Designing a minibinder against a YCII-related protein

The target is a YCII-related domain-containing protein from Spirosoma, possibly just one domain of it.

Target sequence: MQYIIHAYDHTDPDALDRRMAARPAHFTYVSQLKEKGQFLLGGALLDPAGKMIGSMLMLNMETEDQLNEYLKNDPYIVQGVWDTIDVKPFRQANV

Starting binder, 85 residues: SFNLSFEEIKKFARKIIEVLKLILKETKNENDKEQIEWLIEKLTKILEGGEEGAQKAFEFLFNSFVAFLKIYDGDVGEKLKILNQ

In silico complex, binder last:
Amino acid sequence: MQYIIHAYDHTDPDALDRRMAARPAHFTYVSQLKEKGQFLLGGALLDPAGKMIGSMLMLNMETEDQLNEYLKNDPYIVQGVWDTIDVKPFRQANV
Amino acid sequence: SFNLSFEEIKKFARKIIEVLKLILKETKNENDKEQIEWLIEKLTKILEGGEEGAQKAFEFLFNSFVAFLKIYDGDVGEKLKILNQ
Repeated sequence: MQYIIHAYDHTDPDALDRRMAARPAHFTYVSQLKEKGQFLLGGALLDPAGKMIGSMLMLNMETEDQLNEYLKNDPYIVQGVWDTIDVKPFRQANV
Repeated sequence: SFNLSFEEIKKFARKIIEVLKLILKETKNENDKEQIEWLIEKLTKILEGGEEGAQKAFEFLFNSFVAFLKIYDGDVGEKLKILNQ
């Protein structure tokens, strides 16, 4: 099953520094998921000024347990970068 | 935790900045450039600031620097010798 994640960072003055500190670990973790075929696409959500304010990820998980394991272990979750996390089952359009 | 004086913290911060500037010259990855520039900015603030809070800030930034080195795909061996000078 594919999933779309929209996550938004906290809005306190230190929020971006927490993201930047966690970002190398997040890249390491997501690269490991990519090797397993579990990460398809992702990146930062930007405000109109180009500041990073959140993330979008497209995941491919064979089981709900794999999705739940992701939600426990992403460095952006563990280190408190994301405030809100929206997860939806996703089906790509064939165009 | 580190057992470093404030002068040792500043000395090591300058060496890490030197390593980061050398990496910055070589990388073409925009995510790497962004991460390096952020690390340089924060380490420079330690050099510009006073002793209060410097130990905790340096431990945090050193761990972030190590985490960056784990994702960097270039050769850092010669550059890392700077840290041992």

The target site is mostly helical, comprising Asp17, Met20, Ala21, Arg23, Pro24, Ala25, Phe27 and Thr28, with Met52 in a loop. The binder faces it with helices 2 and 3. All structures and binding effects here are computed, not measured. Each candidate makes changes to the parent, meaning the best design so far.

Q: How do N31W and K42E, both in binder helix 2, affect the starting design?

A: Predicted affinity falls sharply, and no reliable complex emerges. In the parent, Asn31 hydrogen-bonds to target Arg23 and lies against Phe27, while Lys42 forms a salt bridge with target Asp17. Tryptophan may be too bulky, and glutamate would face another acid.

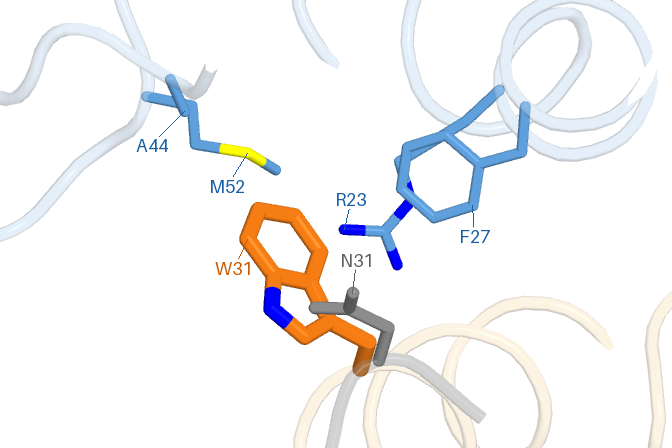
N31W beside target Arg23, Phe27 and Met52, with the old side chain gray, the new one orange and target residues blue. These views use one predicted model apiece and draw its polar contacts as dashes; the description keeps to bonds found in a majority of the models.

Q: What happens with E34W and Q35Y, neighbors in helix 2?

A: Predicted binding is much weaker, with no trustworthy placement. Glu34 normally pairs with target Arg23, and Gln35 hydrogen-bonds to the target's Met20 backbone and touches Pro24. Two large rings remove a charge pair and probably crowd this spot.

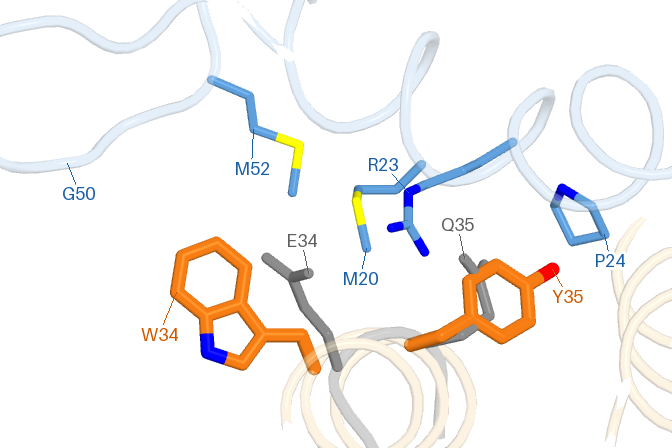
E34W and Q35Y near target Met20, Arg23 and Pro24.

Q: What about N31D in helix 2 with I71A in helix 3?

A: The pair is expected to enhance affinity, and this candidate becomes the parent. Asp31 turns a hydrogen bond to target Arg23 into a salt bridge while staying against Phe27. Ala71 keeps isoleucine's contact with target Pro24 but loses Phe27 and Thr28. Binder Ser64 now touches target Ala21 and hydrogen-bonds to its backbone, and binder Phe68 meets Pro24. The added charge, a resettled helix 3, or both could be responsible.

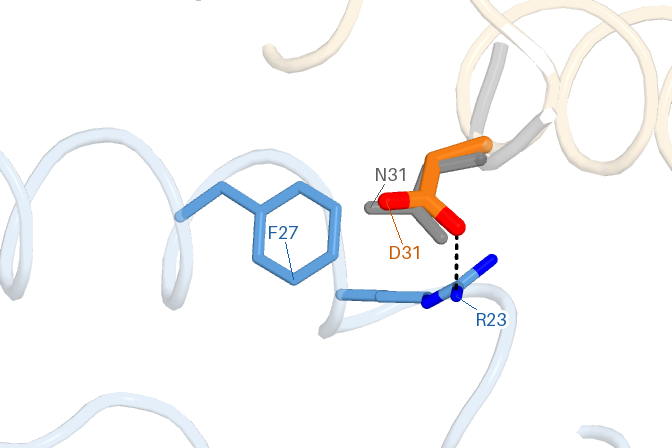
N31D with target Arg23 and Phe27.

Q: How does the parent respond to E34A and K42H in helix 2?

A: Predicted affinity drops steeply. Ala34 gives up the salt bridge to target Arg23, and His42 offers target Asp17 only a hydrogen bond. Binder Asp31 also leaves Arg23 and Phe27 for Met52. Although binder Gln35 picks up Arg23, none of the salt bridges survives, which likely explains the loss.

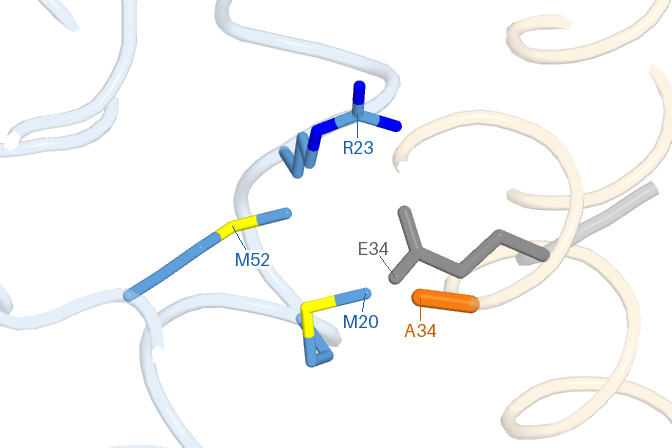
E34A near target Met20, Arg23 and Met52.

Q: What follows from D31M and E34K in helix 2, plus F68D in helix 3?

A: Predicted binding is far weaker, and the binder's position becomes uncertain. Both acids that pair with target Arg23 are gone, one replaced by a potentially repelling positive charge. Aspartate also seems a poor substitute for the ring resting on the target's nonpolar Pro24.

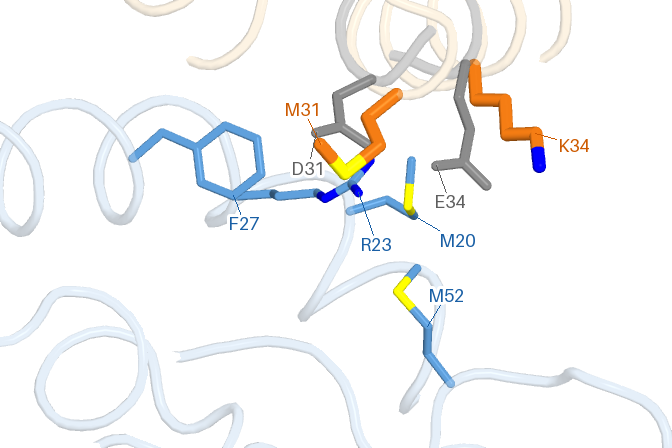
D31M and E34K overlaid on the parent's pose, near target Arg23 and Phe27.

Q: How does the helix 2 combination D31N, E34A and K42M fare?

A: It is expected to reduce affinity greatly. Asn31 still hydrogen-bonds to target Arg23 and touches Phe27, but Ala34 and Met42 only graze their former partners, Arg23 and Asp17. Binder Ser64 also loses some contact with target Ala21. Neutral hydrogen bonds apparently cannot make up for the missing charge pairs.

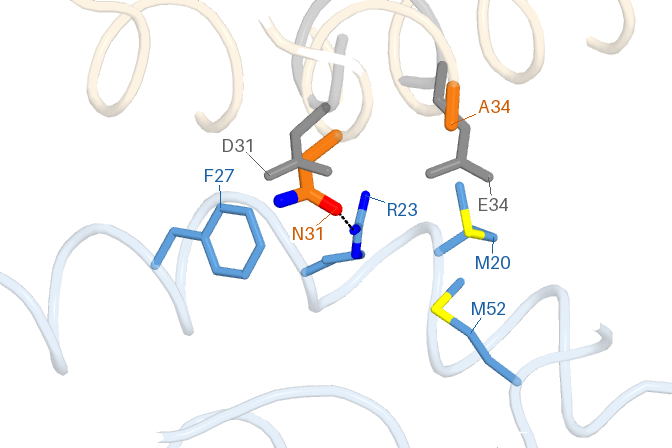
D31N and E34A around target Met20, Arg23 and Phe27.

Q: What is the effect of W38R in helix 2 and F68W in helix 3?

A: Predicted affinity falls a long way, with no dependable binding mode. The parent's Trp38 covers target Asp17, Met20 and Ala21 and hydrogen-bonds to Asp17. Arginine could pair with that acid but lacks the broad ring, and a larger residue at 68 may crowd target Pro24.

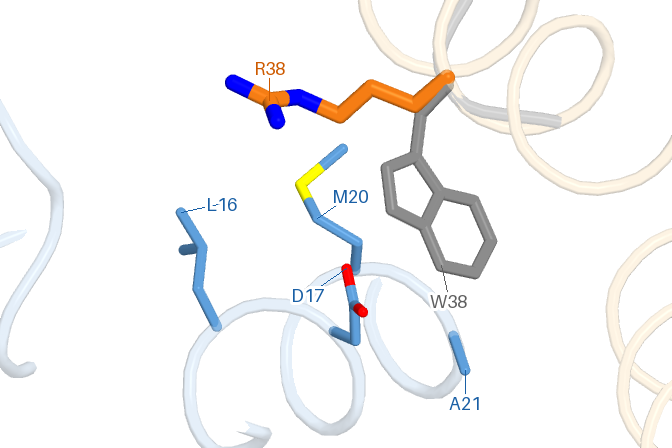
W38R superimposed on the parent's pose, with target Asp17, Met20 and Ala21.

Q: What if D31Y and W38K in helix 2 accompany S64I in helix 3?

A: Predicted binding weakens severely, and no convincing complex forms. The changes remove an acid facing target Arg23, the ring over target Met20 and the hydroxyl that bonds to the target's Ala21 backbone. Any of these losses could matter.

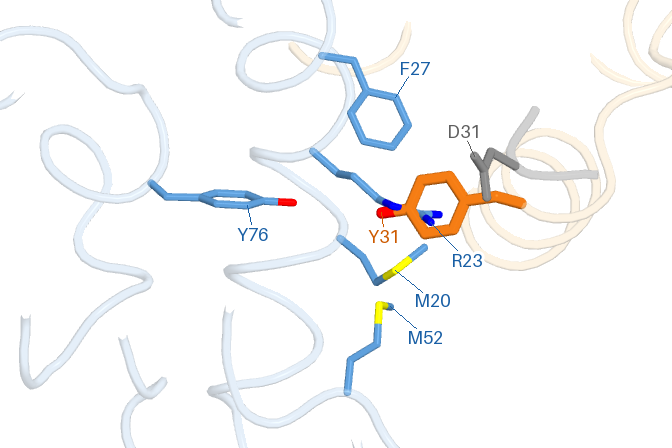
D31Y placed on the parent's pose, near target Arg23, Phe27 and Met52.

Q: What do W38Y in helix 2 and K70N in helix 3 do?

A: They are expected to reduce affinity substantially. Tyr38 keeps the hydrogen bond to target Asp17 but lies only against Met20, and Asn70 loses lysine's faint contact with target Thr28. Binder Ala67 replaces Phe68 against target Pro24, and Ser64 loses its backbone hydrogen bond. Since Lys70 makes so little contact, the smaller ring is the likelier cause.

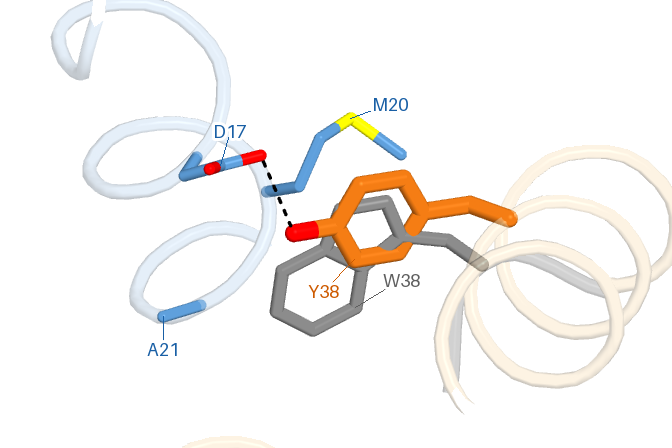
W38Y with target Asp17, Met20 and Ala21.

Q: How about W38S in helix 2 with F60V in helix 3?

A: Predicted affinity is much lower, and the binder cannot be placed with confidence. Both original rings lie against target Ala21, so shrinking them probably leaves a gap there and uncovers target Met20.

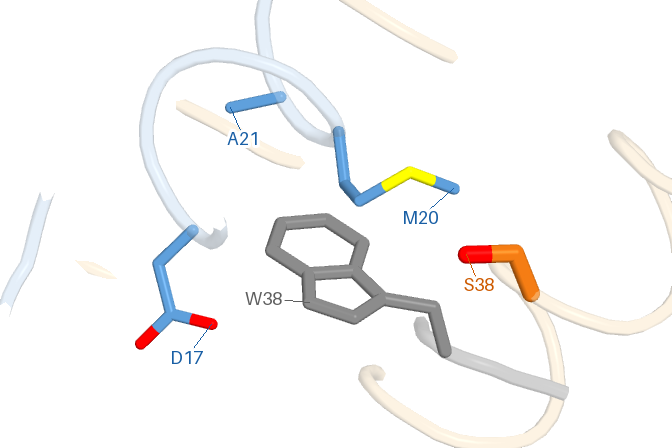
W38S beside target Asp17, Met20 and Ala21.

Q: What comes of F60I and K70V, both in helix 3?

A: Predicted affinity rises, making this candidate the parent. Ile60 only brushes target Ala21, where phenylalanine made fuller contact, and Val70 grazes target Thr28 as lysine did. Binder Glu34 gains contact with target Met20, and Ala67 with Pro24 and Ala25, while Ala71 eases off Pro24. The changed residues' own contacts do not explain the gain, which may reflect a shift in seating.

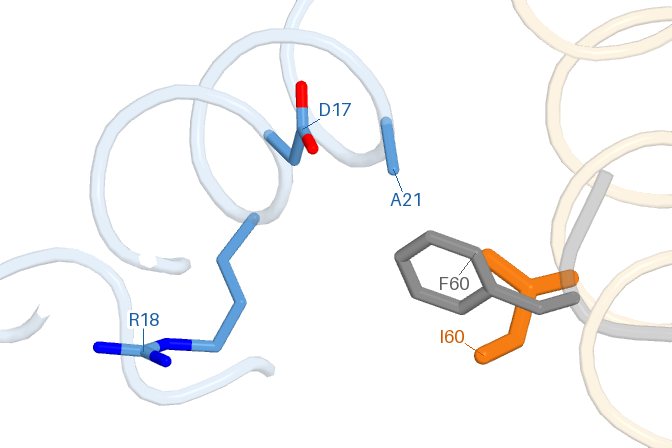
F60I near target Asp17, Arg18 and Ala21.

Q: How do D31E, E34Q and K42A in helix 2 compare with this parent?

A: Predicted binding is far weaker. Glu31 keeps a salt bridge to target Arg23 but no longer rests against it or Phe27. Gln34 loses its bridge to Arg23, and Ala42 cannot reach target Asp17. The remaining charge pair seems insufficient.

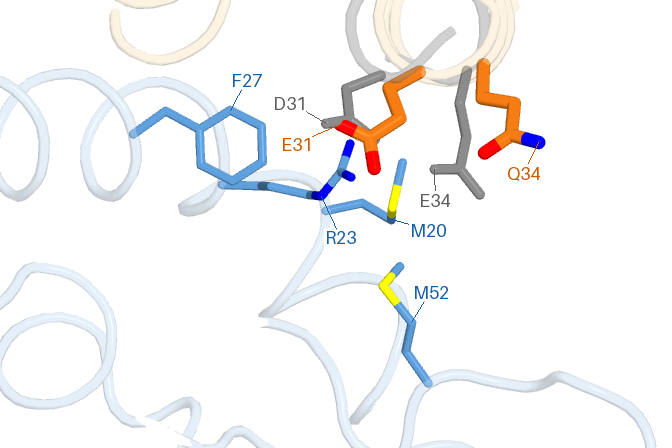
D31E and E34Q with target Met20, Arg23 and Phe27.

Q: What results from L24Y in helix 1 with Q35N and L39Y in helix 2?

A: Predicted binding is stronger, and the candidate takes over as parent. Asn35 keeps the hydrogen bond to the target's Met20 backbone and trades contact with Pro24 for a hydrogen bond to Arg23. Tyr39 newly skims target Pro24, binder Ala67 leaves it, and binder position 24 stays clear of the target. The extra hydrogen bond is a plausible contributor, though it is not tested alone.

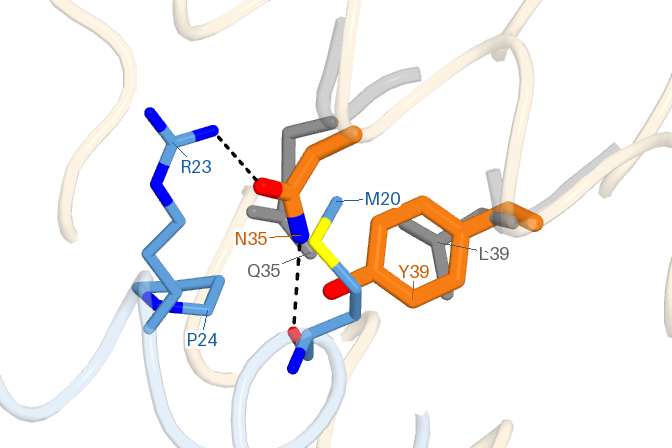
Q35N and L39Y near target Met20, Arg23 and Pro24.

Q: Where do D31N and W38E, in helix 2, leave the design?

A: Predicted affinity plunges, with no well-defined complex. Asn31 gives up the salt bridge to target Arg23, although the starting design docks with that residue. Glu38 is the stronger suspect, since it swaps a broad ring for a negative charge beside target Asp17.

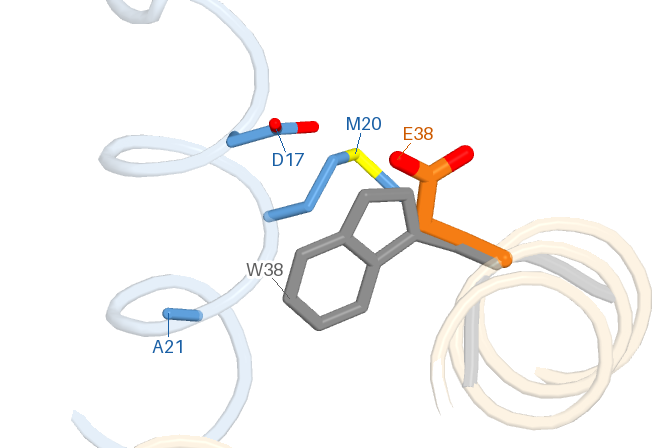
W38E overlaid on the parent's pose, with target Asp17, Met20 and Ala21.

Q: What happens when helix 3 takes S64M, A67R and A71D?

A: These changes are expected to reduce affinity drastically, and the docking becomes unreliable. The parent's small side chains sit by target Ala21, Ala25 and Pro24, respectively. Larger or charged ones may not fit, and methionine cannot supply serine's side-chain hydrogen bond.

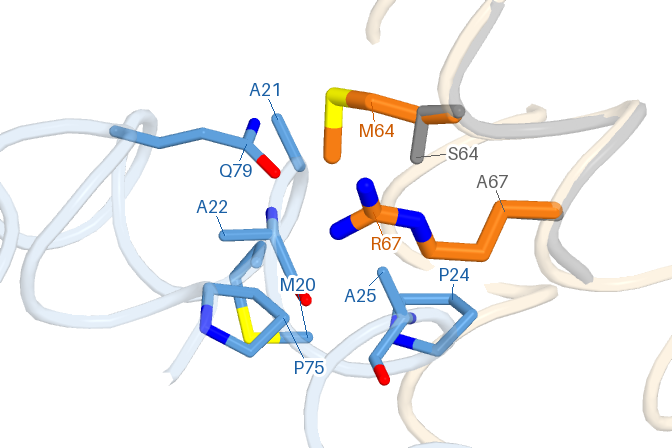
S64M and A67R laid onto the parent's pose, near target Ala21, Pro24 and Ala25.

Q: And when helix 3 takes A67G and V70A?

A: Predicted affinity is essentially unchanged, and the parent stays. Gly67 loses contact with target Ala25 and just brushes Pro24, while Ala70 drops a marginal contact with Thr28. These contacts appear to contribute little.

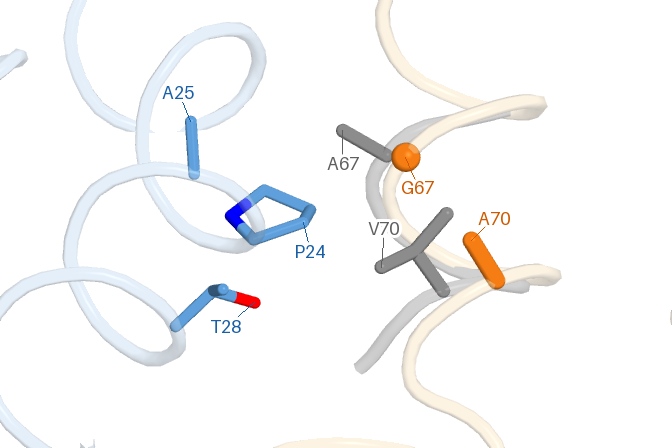
A67G and V70A with target Pro24, Ala25 and Thr28.

Q: What is the effect of D31E and K42E in helix 2?

A: Predicted affinity falls. Glu31 lies against target Arg23 and Phe27 without a salt bridge, and Glu42 puts a negative charge near target Asp17. Binder Asn35 gains contact with target Pro24, but the lost charge pairs probably outweigh it. This drop is milder than those involving Glu34, hinting that Glu34 matters more than Lys42.

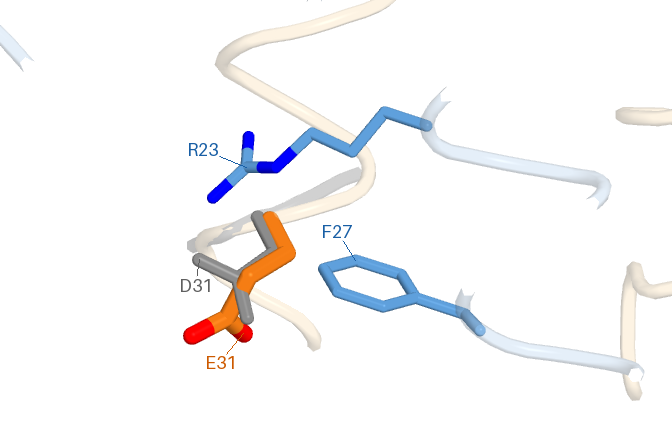
D31E beside target Arg23 and Phe27.

The best design carries N31D, I71A, F60I, K70V, L24Y, Q35N and L39Y. Its modelled interface is confident, and its predicted binding is far stronger than the starting design's.

Final sequence: SFNLSFEEIKKFARKIIEVLKLIYKETKNEDDKENIEWYIEKLTKILEGGEEGAQKAFEILFNSFVAFLVAYDGDVGEKLKILNQ

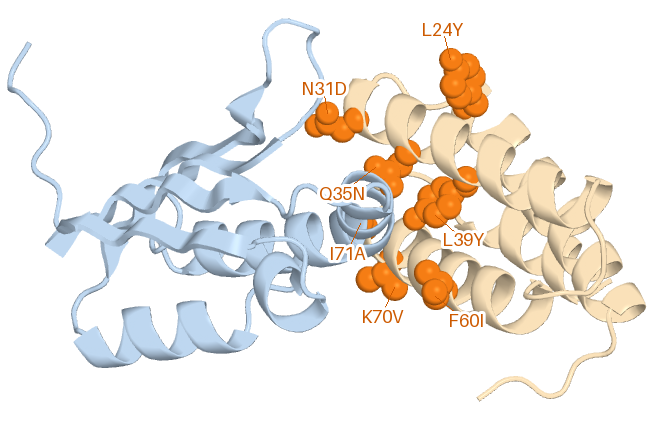
The final complex, with the target pale blue, the binder pale orange and side chains that differ from the start as orange spheres.

Because changes always come in groups, preferences at single positions are inferences. The predictions favor surrounding target Arg23 with binder Asp31, Glu34 and Asn35, the asparagine also bonding to the target's Met20 backbone. They favor tryptophan at binder position 38, spanning target Asp17, Met20 and Ala21, with Lys42 supplying a positive partner for Asp17.

On helix 3, they favor Ser64 against the target's Ala21 backbone, Phe68 on target Pro24, and small residues at 67 and 71, while position 70 appears tolerant. They argue against replacing Trp38 or Glu34, putting bulk at 31, placing acids near target Asp17, or crowding the target's Ala21 to Ala25 stretch with large or charged side chains at 64, 67 and 71.